# Shaping a minibinder against a bacterial protein

The target is a bacterial mannose-6-phosphate isomerase type II C-terminal domain-containing protein.

Target sequence: MYHFTEERPWGGFENLLEADTHKVKRLVVKPGQRLSYQLHRKRQEHWFIVSGNGIATIDDKEISIQQGDTLDVAIEQKHRIANTGDEDLIFIEVQIGTYFGEDDIERLSDDYQRA

Starting binder sequence: QSLADMSPEEKARRSRELARSLLEQAERAEDDPLRQVILLAQAFVYLEIARIAGDPESEAVLDRLYRVARRQ

This is the structural model for those sequences.
Amino acid sequence: MYHFTEERPWGGFENLLEADTHKVKRLVVKPGQRLSYQLHRKRQEHWFIVSGNGIATIDDKEISIQQGDTLDVAIEQKHRIANTGDEDLIFIEVQIGTYFGEDDIERLSDDYQRA
Amino acid sequence: QSLADMSPEEKARRSRELARSLLEQAERAEDDPLRQVILLAQAFVYLEIARIAGDPESEAVLDRLYRVARRQ
């Protein structure tokens, strides 16, 4: 069971470290769930897969992911992570940039109709 | 050998050892904050992997990691 700083329809995340130029989160994605397909204009992201199995979509290209994998997401690059397994998908996300507010999230599609 | 192929005990021990090594590198990277945060994030990953695998010793390493992070 994970403690979340914020809950989301797909699971949630905990903020682990916050500074002016970077933020680190631990995200938990429940089985069968996925994040919105989105991009950011003011930050890049680095993903480190802790546990579970899934598919990342980066600029419409699907990549299988598992424990130990890393992915990089450039500024303005479209991205989504999906849990295709039957256990939680857990990853660490490092955000690097100048602005980390939620109004920098541009959702292209969303299973939970938030776009 | 990937971590996914290891027994829980091997995974826990190996992940804790990797986390400790990454944390030691982060402690030496004070003059490069972005490199330091990447090293700390990598250490977080391996500590979480160790915790999930049942490692009772990962909490002490995590405490040390938070001390480094708070100096930023």
């Amino acid at each position: 069971m994970y403690h979340f700083t914020e809950e989301r329809p797909w699971g949630g995340f905990e903020n682990l470290l916050e500074a002016d130029t970077h933020k680190v989160k631990r995200l938990v994605v429940k089985p069968g769930q996925r994040l919105s397909y989105q991009l950011h204009r003011k930050r890049q992201e680095h993903w480190f897969i802790v546990s579970g199995n899934g598919i990342a979509t980066i600029d419409d290209k699907e990549i299988s992911i598992q424990q130990g994998d890393t992915l990089d997401v450039a500024i303005e690059q479209k991205h989504r992570i999906a849990n295709t397994g039957d256990e939680d998908l857990i990853f660490i996300e490092v955000q690097i940039g100048t602005y980390f507010g939620e109004d920098d999230i541009e959702r292209l599609s969303d299973d939970y109709q938030r776009a | 050998q990937s971590l996914a192929d290891m027994s829980p005990e091997e995974k826990a021990r190996r992940s804790r050892e990797l986390a400790r090594s990454l944390l030691e590198q982060a402690e030496r990277a004070e003059d490069d904050p972005l490199r330091q945060v990447i090293l700390l994030a990598q250490a977080f990953v391996y500590l979480e992997i160790a915790r999930i695998a049942g490692d009772p010793e990962s909490e002490a390493v995590l405490d040390r990691l938070y001390r480094v992070a708070r100096r930023q």

Every structure and outcome here is computed, and none is measured.

## Trial 1

What follows from changing the binder's glutamine 42 to tyrosine, phenylalanine 44 to leucine and isoleucine 52 to methionine, all in helix 2? Gln42 rests on target Phe48, Phe44 on target Leu16, and Ile52 grazes the area around target Val50.

The design ranks worse than the starting sequence, which remains the reference, the best design so far. No reliable pose emerges, so the cause is unclear.

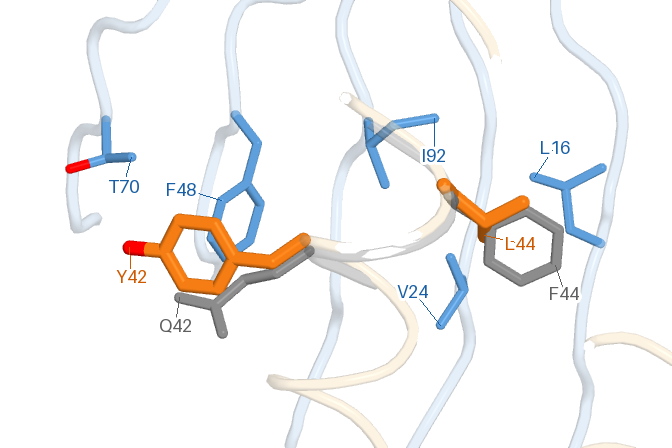
Replacements Leu44 and Tyr42 near target Leu16 and Phe48, with old side chains gray, new ones orange and target residues blue. Dashes in these pictures mark polar contacts in a single prediction; the text goes by what most predictions agree on, which may be fewer bonds.

## Trial 2

Does it matter if alanine 4 goes to leucine and arginine 51 to valine? Ala4, in the opening loop, brushes target Gln67, while Arg51 in helix 2 skims target Tyr2.

Computed binding is about unchanged, and neither replacement is kept. Leu4 settles against target Gln66 and Gln67, and Val51 has no lasting contact. Binder Arg70 gains a salt bridge to target Glu14, while binder Gln72 loses its hydrogen bond to target His22. These shifts may cancel.

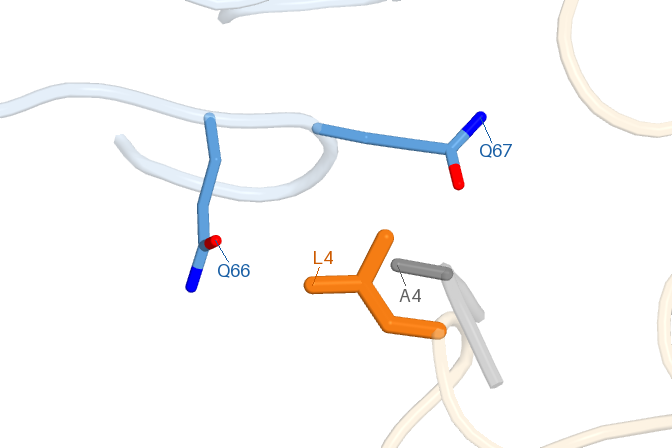
Alanine 4 to leucine, beside target Gln66 and Gln67.

## Trial 3

How does helix 2 take phenylalanine 44 to tyrosine with isoleucine 49 to tyrosine? Phe44 touches target Leu16, and Ile49 lies against target Val50 and Gln67.

Predicted binding is weaker, and the pose is uncertain. A hydroxyl at 44 or a large ring at 49 may fit poorly against these nonpolar neighbours.

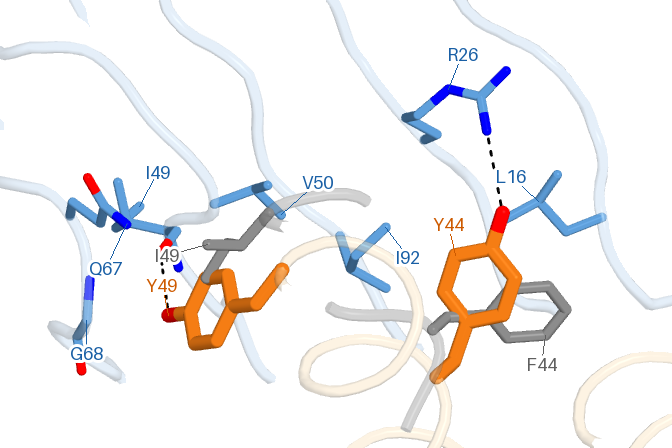
Tyrosines at binder positions 44 and 49, with target Leu16, Val50 and Gln67.

## Trial 4

What about valine 37 to leucine and valine 45 to isoleucine, each adding a carbon in helix 2? Val37 meets target His22, and Val45 sits against target Phe48, Val50 and Ile92.

Computed binding goes down sharply, leaving no trustworthy pose. The helix may lie too close to the target's strands to accommodate extra bulk at one or both sites.

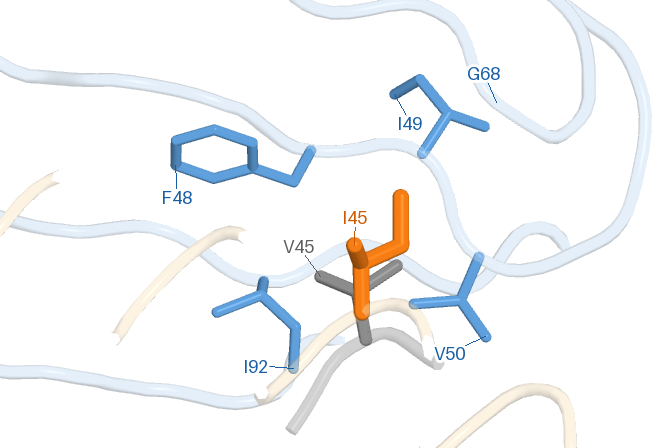
Valine 45 to isoleucine, facing target Phe48, Val50 and Ile92.

## Trial 5

Where do leucine 34 to isoleucine and isoleucine 52 to tyrosine lead? At one end of helix 2, Leu34 leans on target Ile96. At the other, Ile52 lightly touches target Tyr2, Val50, Ser51 and Ile90.

The pair ranks far worse and cannot be placed reliably. Tyrosine is the bigger chemical change, though this trial cannot separate the two.

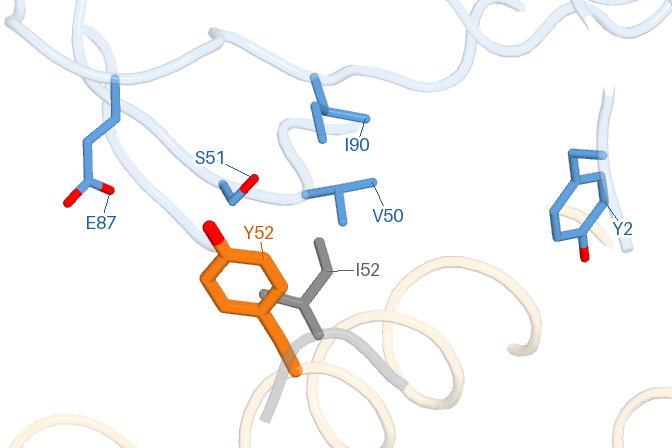
Isoleucine 52 to tyrosine, near target Tyr2, Val50, Ser51 and Ile90.

## Trial 6

What is the effect of leucine 3 to alanine and lysine 11 to isoleucine? Leu3, in the opening loop, just reaches target Gln67, to which Lys11 in helix 1 donates a hydrogen bond.

This combination is expected to hurt, and its pose is unresolved. Isoleucine's side chain cannot make that bond, which may contribute.

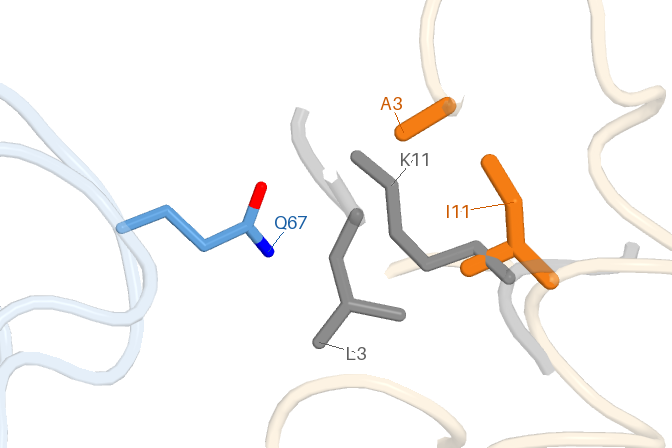
Replacements Ile11 and Ala3 beside target Gln67.

## Trial 7

How do the more polar replacements phenylalanine 44 to glutamate and isoleucine 49 to threonine fare? The old residues cover target Leu16 and target Val50 and Gln67, respectively.

Predicted binding is much weaker, with no dependable pose. Polar groups pay a price for leaving water, and Leu16 and Val50 probably offer little in return.

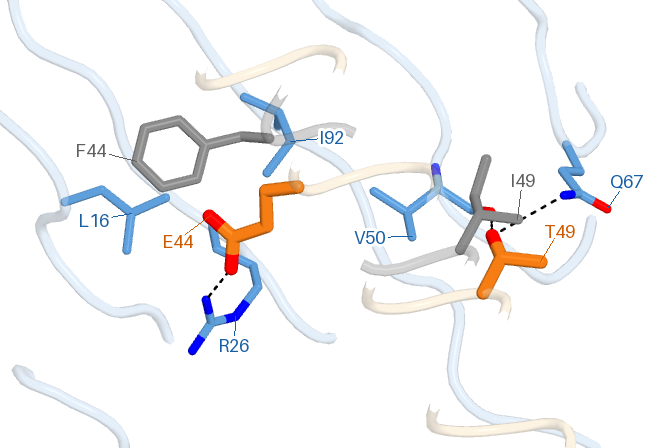
Replacements Glu44 and Thr49 near target Leu16, Arg26, Val50 and Gln67.

## Trial 8

What happens with glutamate 48 to asparagine and alanine 69 to glycine? Glu48 in helix 2 forms a salt bridge with target Arg26 and touches target Val50. Ala69 in helix 3 contacts target Leu17.

The design ranks far worse, and its placement is uncertain. Asparagine lacks the charge that complements Arg26, and glycine tends to loosen helices, so either could be responsible.

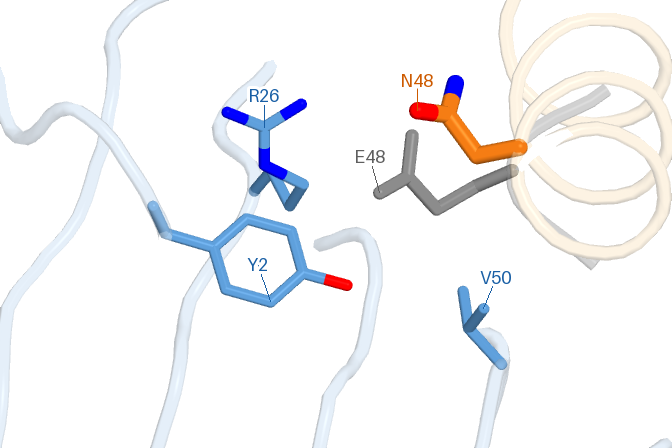
Glutamate 48 to asparagine, overlaid on the reference pose near target Tyr2, Arg26 and Val50.

## Trial 9

Suppose leucine 34 goes to glycine, valine 45 to isoleucine and glutamate 48 to methionine: what then? These residues meet target Ile96, the patch around target Phe48, and target Arg26, respectively.

Computed binding drops steeply, and no convincing pose appears. A missing side chain, added bulk and a lost charge are all plausible causes.

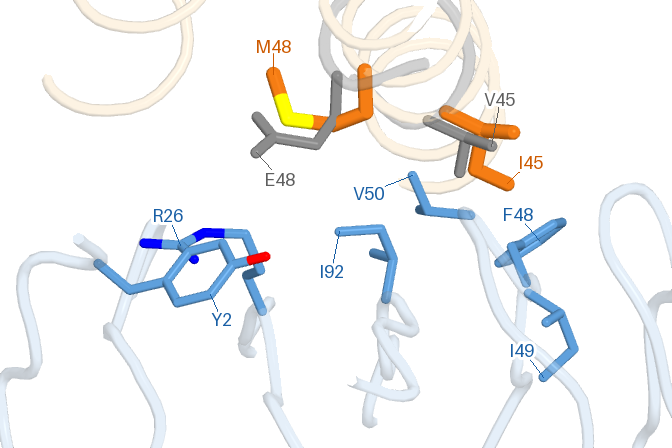
Replacements Ile45 and Met48 with target Arg26, Phe48, Val50 and Ile92.

## Trial 10

What comes of leucine 34 to isoleucine with isoleucine 38 to methionine? Leu34 touches target Ile96, and Ile38, a helical turn along, touches target His46 and Val94.

Predicted binding is much stronger, and this design becomes the reference. Ile34 holds on to Ile96, while Met38 keeps its partners and also reaches target Phe48. Long, flexible methionine may follow this surface more closely, although neither replacement is tested alone. Ile34 also appeared in trial 5, which casts further suspicion on Tyr52.

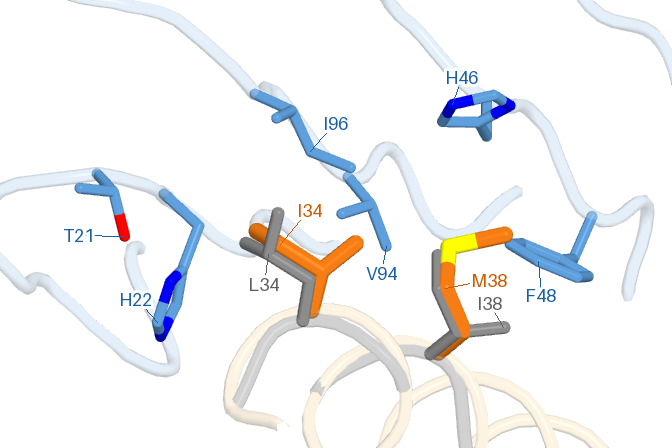
Replacements Met38 and Ile34 among target His46, Phe48, Val94 and Ile96.

## Trial 11

How does this reference respond to glutamate 48 to glutamine, isoleucine 52 to leucine and tyrosine 66 to phenylalanine? Glu48 pairs with target Arg26, Ile52 skirts target Val50 and its neighbours, and Tyr66 in helix 3 grazes target Leu16.

Computed binding goes down a long way. Gln48 touches Val50 but makes no salt bridge, Leu52 stays marginal, and Phe66 has no stable contact. Binder Ala69 also leaves target Leu17. Since glutamine nearly matches glutamate in shape, the missing charge is a likely factor.

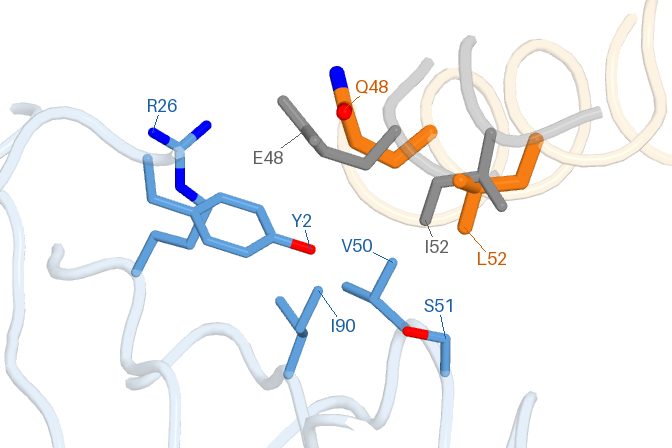
Replacements Gln48 and Leu52 near target Arg26, Val50 and Ser51.

## Trial 12

What do alanine 41 to valine and alanine 69 to valine bring? Ala41, midway along helix 2, rests on target Phe48. Ala69 lies against target Leu17.

The pair is expected to help and is carried forward. Val41 contacts target Val24, Phe48, Ile92 and Val94, while Val69 has no persistent partner. Binder Met38 now reaches target Ile96, and binder Ala4 meets target Gln66. Broader nonpolar contact may outweigh the losses, which include the salt bridge from binder Glu48 and the hydrogen bond from binder Gln72.

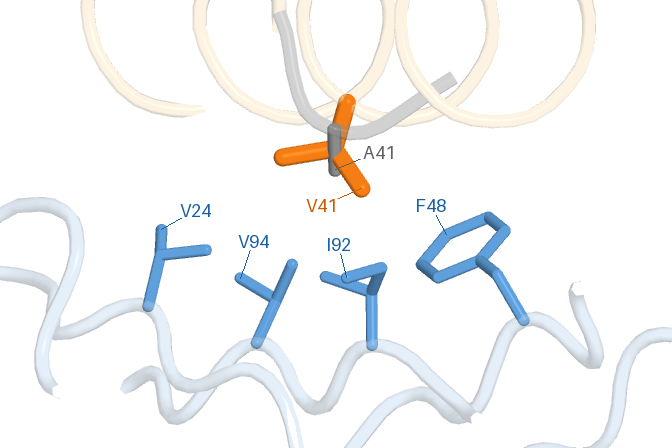
Alanine 41 to valine, among target Val24, Phe48, Ile92 and Val94.

## Trial 13

What if lysine 11 goes to leucine, phenylalanine 44 to methionine and isoleucine 52 to lysine? Lys11 hydrogen-bonds to target Gln67, Phe44 now lies on target Ile92, and Ile52 brushes target Val50 and Ser51.

This variant ranks worse. Leu11 loses Gln67, Met44 only skims Ile92, and Lys52 makes glancing contact with target Gln67 and Glu87. The contacts gained elsewhere apparently cannot offset these and other losses.

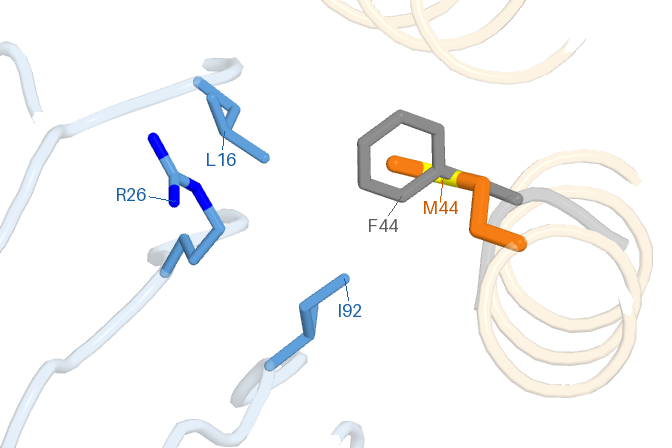
Phenylalanine 44 to methionine, near target Leu16, Arg26 and Ile92.

## Trial 14

Do valine 45 to alanine and serine 58 to alanine make a difference? Val45 touches target Phe48, Val50 and Ile92. Ser58 in helix 3 has no regular target contact.

Predicted binding holds about level, so the reference stays. Ala45 retains only Phe48, and Ala58 remains uninvolved. Binder Glu48 regains its salt bridge to target Arg26 and contacts Val50, perhaps compensating.

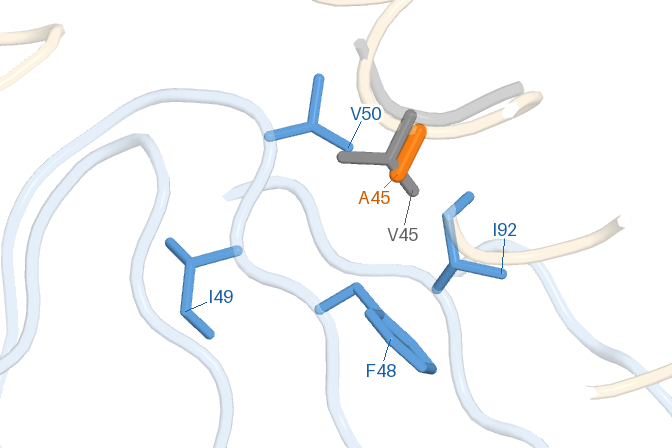
Valine 45 to alanine, opposite target Phe48, Val50 and Ile92.

## Trial 15

What results from alanine 4 to arginine, methionine 38 to leucine and valine 41 to aspartate? Ala4 touches target Gln66. Met38 and Val41 together cover the patch around target Phe48 and Val94.

The set is expected to hurt badly and yields no credible pose. Burying aspartate's charge among nonpolar side chains is the likeliest cause, though it is not isolated.

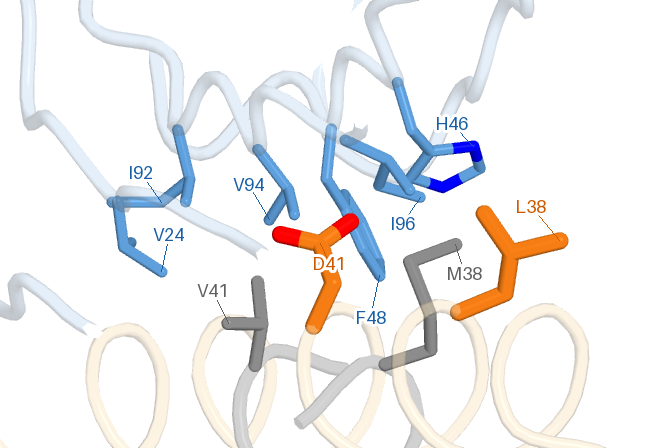
Replacements Asp41 and Leu38 facing target Val24, His46, Phe48 and Val94.

## Trial 16

How do leucine 3 to valine, lysine 11 to glutamate and glutamine 72 to serine turn out? Leu3 grazes target Gln67, Lys11 hydrogen-bonds to it, and the terminal Gln72 has no steady partner.

Predicted binding is far weaker. Val3 and Glu11 make no lasting contact, and Ser72 just reaches target Leu17. Binder Ala4, Met38 and Ile49 also lose contacts. As in trials 6 and 13, removing Lys11 accompanies a decline, suggesting that it helps position the binder.

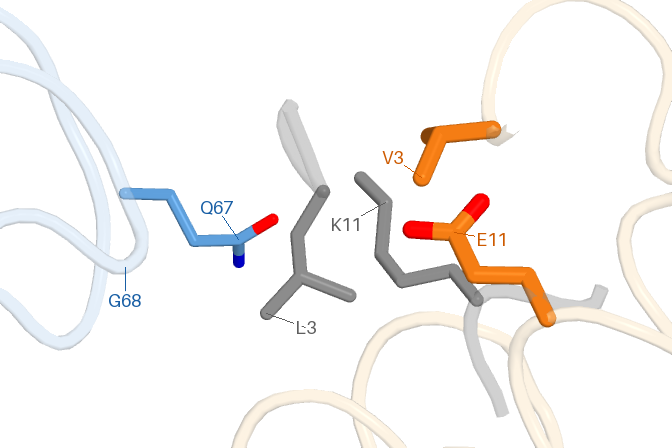
Replacements Glu11 and Val3 near target Gln67 and Gly68.

## Trial 17

What does valine 45 to alanine do alongside isoleucine 52 to leucine? Val45 sits on target Phe48, Val50 and Ile92, while Ile52 lightly touches target Val50 and Ser51.

The design ranks about the same and is not adopted. Ala45 and Leu52 only brush those partners. Binder Glu48 again pairs with target Arg26, but binder Arg51 also approaches that arginine, and repulsion may offset the benefit.

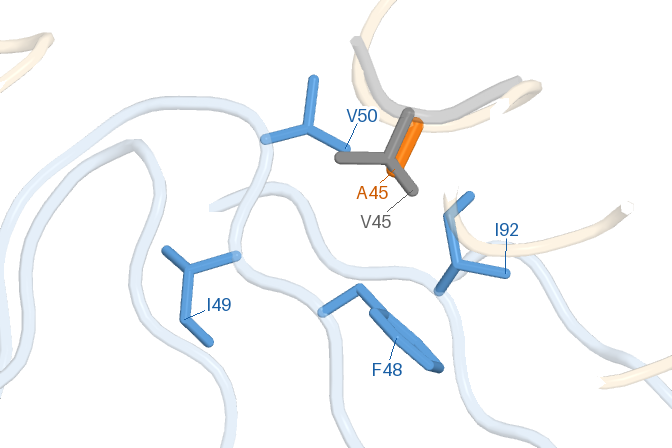
Valine 45 to alanine, with target Phe48, Ile49, Val50 and Ile92.

## Trial 18

What happens on combining arginine 20 to glutamate, valine 41 to alanine and valine 45 to alanine? Arg20 in helix 1 has no consistent target contact, while both valines lie on the patch around target Phe48 and Ile92.

Computed binding goes up, making this the reference. Ala41 touches only Phe48, Ala45 grazes the patch, and Glu20 has no partner. Binder Glu48 recovers target Arg26 and Val50, and binder Val69 reaches target Leu17, though binder Met38 leaves Phe48. Paired alanines may let the helix seat better, but an indirect effect of Glu20 remains possible.

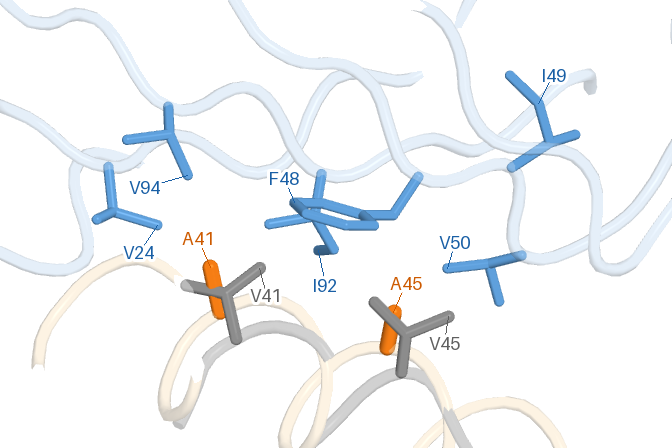
Replacements Ala41 and Ala45 over target Val24, Phe48, Val50 and Ile92.

## Trial 19

How do leucine 3 to aspartate, valine 37 to methionine and alanine 45 to leucine play out? Leu3 skims target Gln67 and Gly68, Val37 rests on target His22, and Ala45 grazes target Phe48, Val50 and Ile92.

The design ranks far worse, with no reliable placement. As in trial 4, positions 37 and 45 grow together, so crowding is plausible.

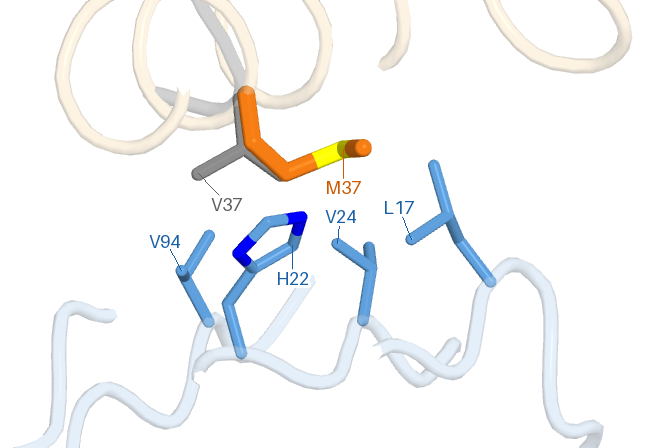
Valine 37 to methionine, overlaid on the reference pose near target Leu17, His22, Val24 and Val94.

## What the predictions favor

The best design comes from trial 18. It carries Glu20, Ile34, Met38, Ala45 and Val69, ranks far better than the start, and has a confidently predicted interface.

Final binder sequence: QSLADMSPEEKARRSRELAESLLEQAERAEDDPIRQVMLLAQAFAYLEIARIAGDPESEAVLDRLYRVVRRQ

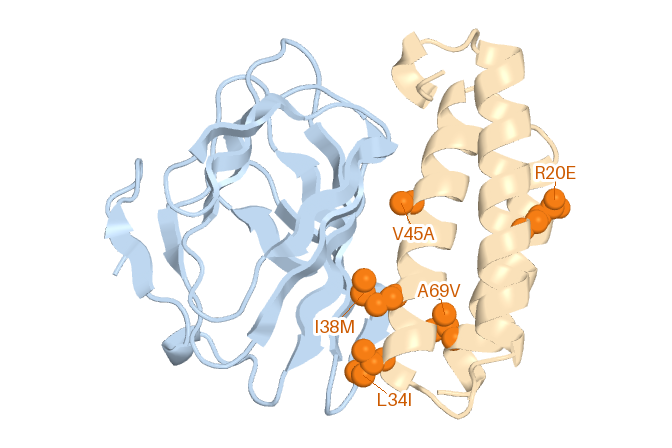
The final complex, with the target pale blue, the binder pale orange and side chains that differ from the start as orange spheres.

The predictions favor laying helix 2 across the target's largely nonpolar strands. Binder Ile34 meets target Ile96, Val37 meets target His22, and flexible Met38 spans target His46, Val94 and Ile96. Binder Ala41 and Gln42 rest on target Phe48, aromatic Phe44 on target Leu16 and Ile92, and Ile49 on target Val50 and Gln67. Alanine or valine suits binder positions 41 and 45, with alanine at both in the best design.

Around this core, the predictions favor binder Glu48 opposite target Arg26 and binder Lys11 hydrogen-bonding to target Gln67. Binder Ala4 and Val69 add edge contacts with target Gln66 and Leu17.

Because replacements come in groups, the cautions are inferences. The predictions argue against side chains larger than valine at binder positions 37 and 45, charge at 41, a neutral residue at 48, and giving up Lys11, Phe44 or Ile49.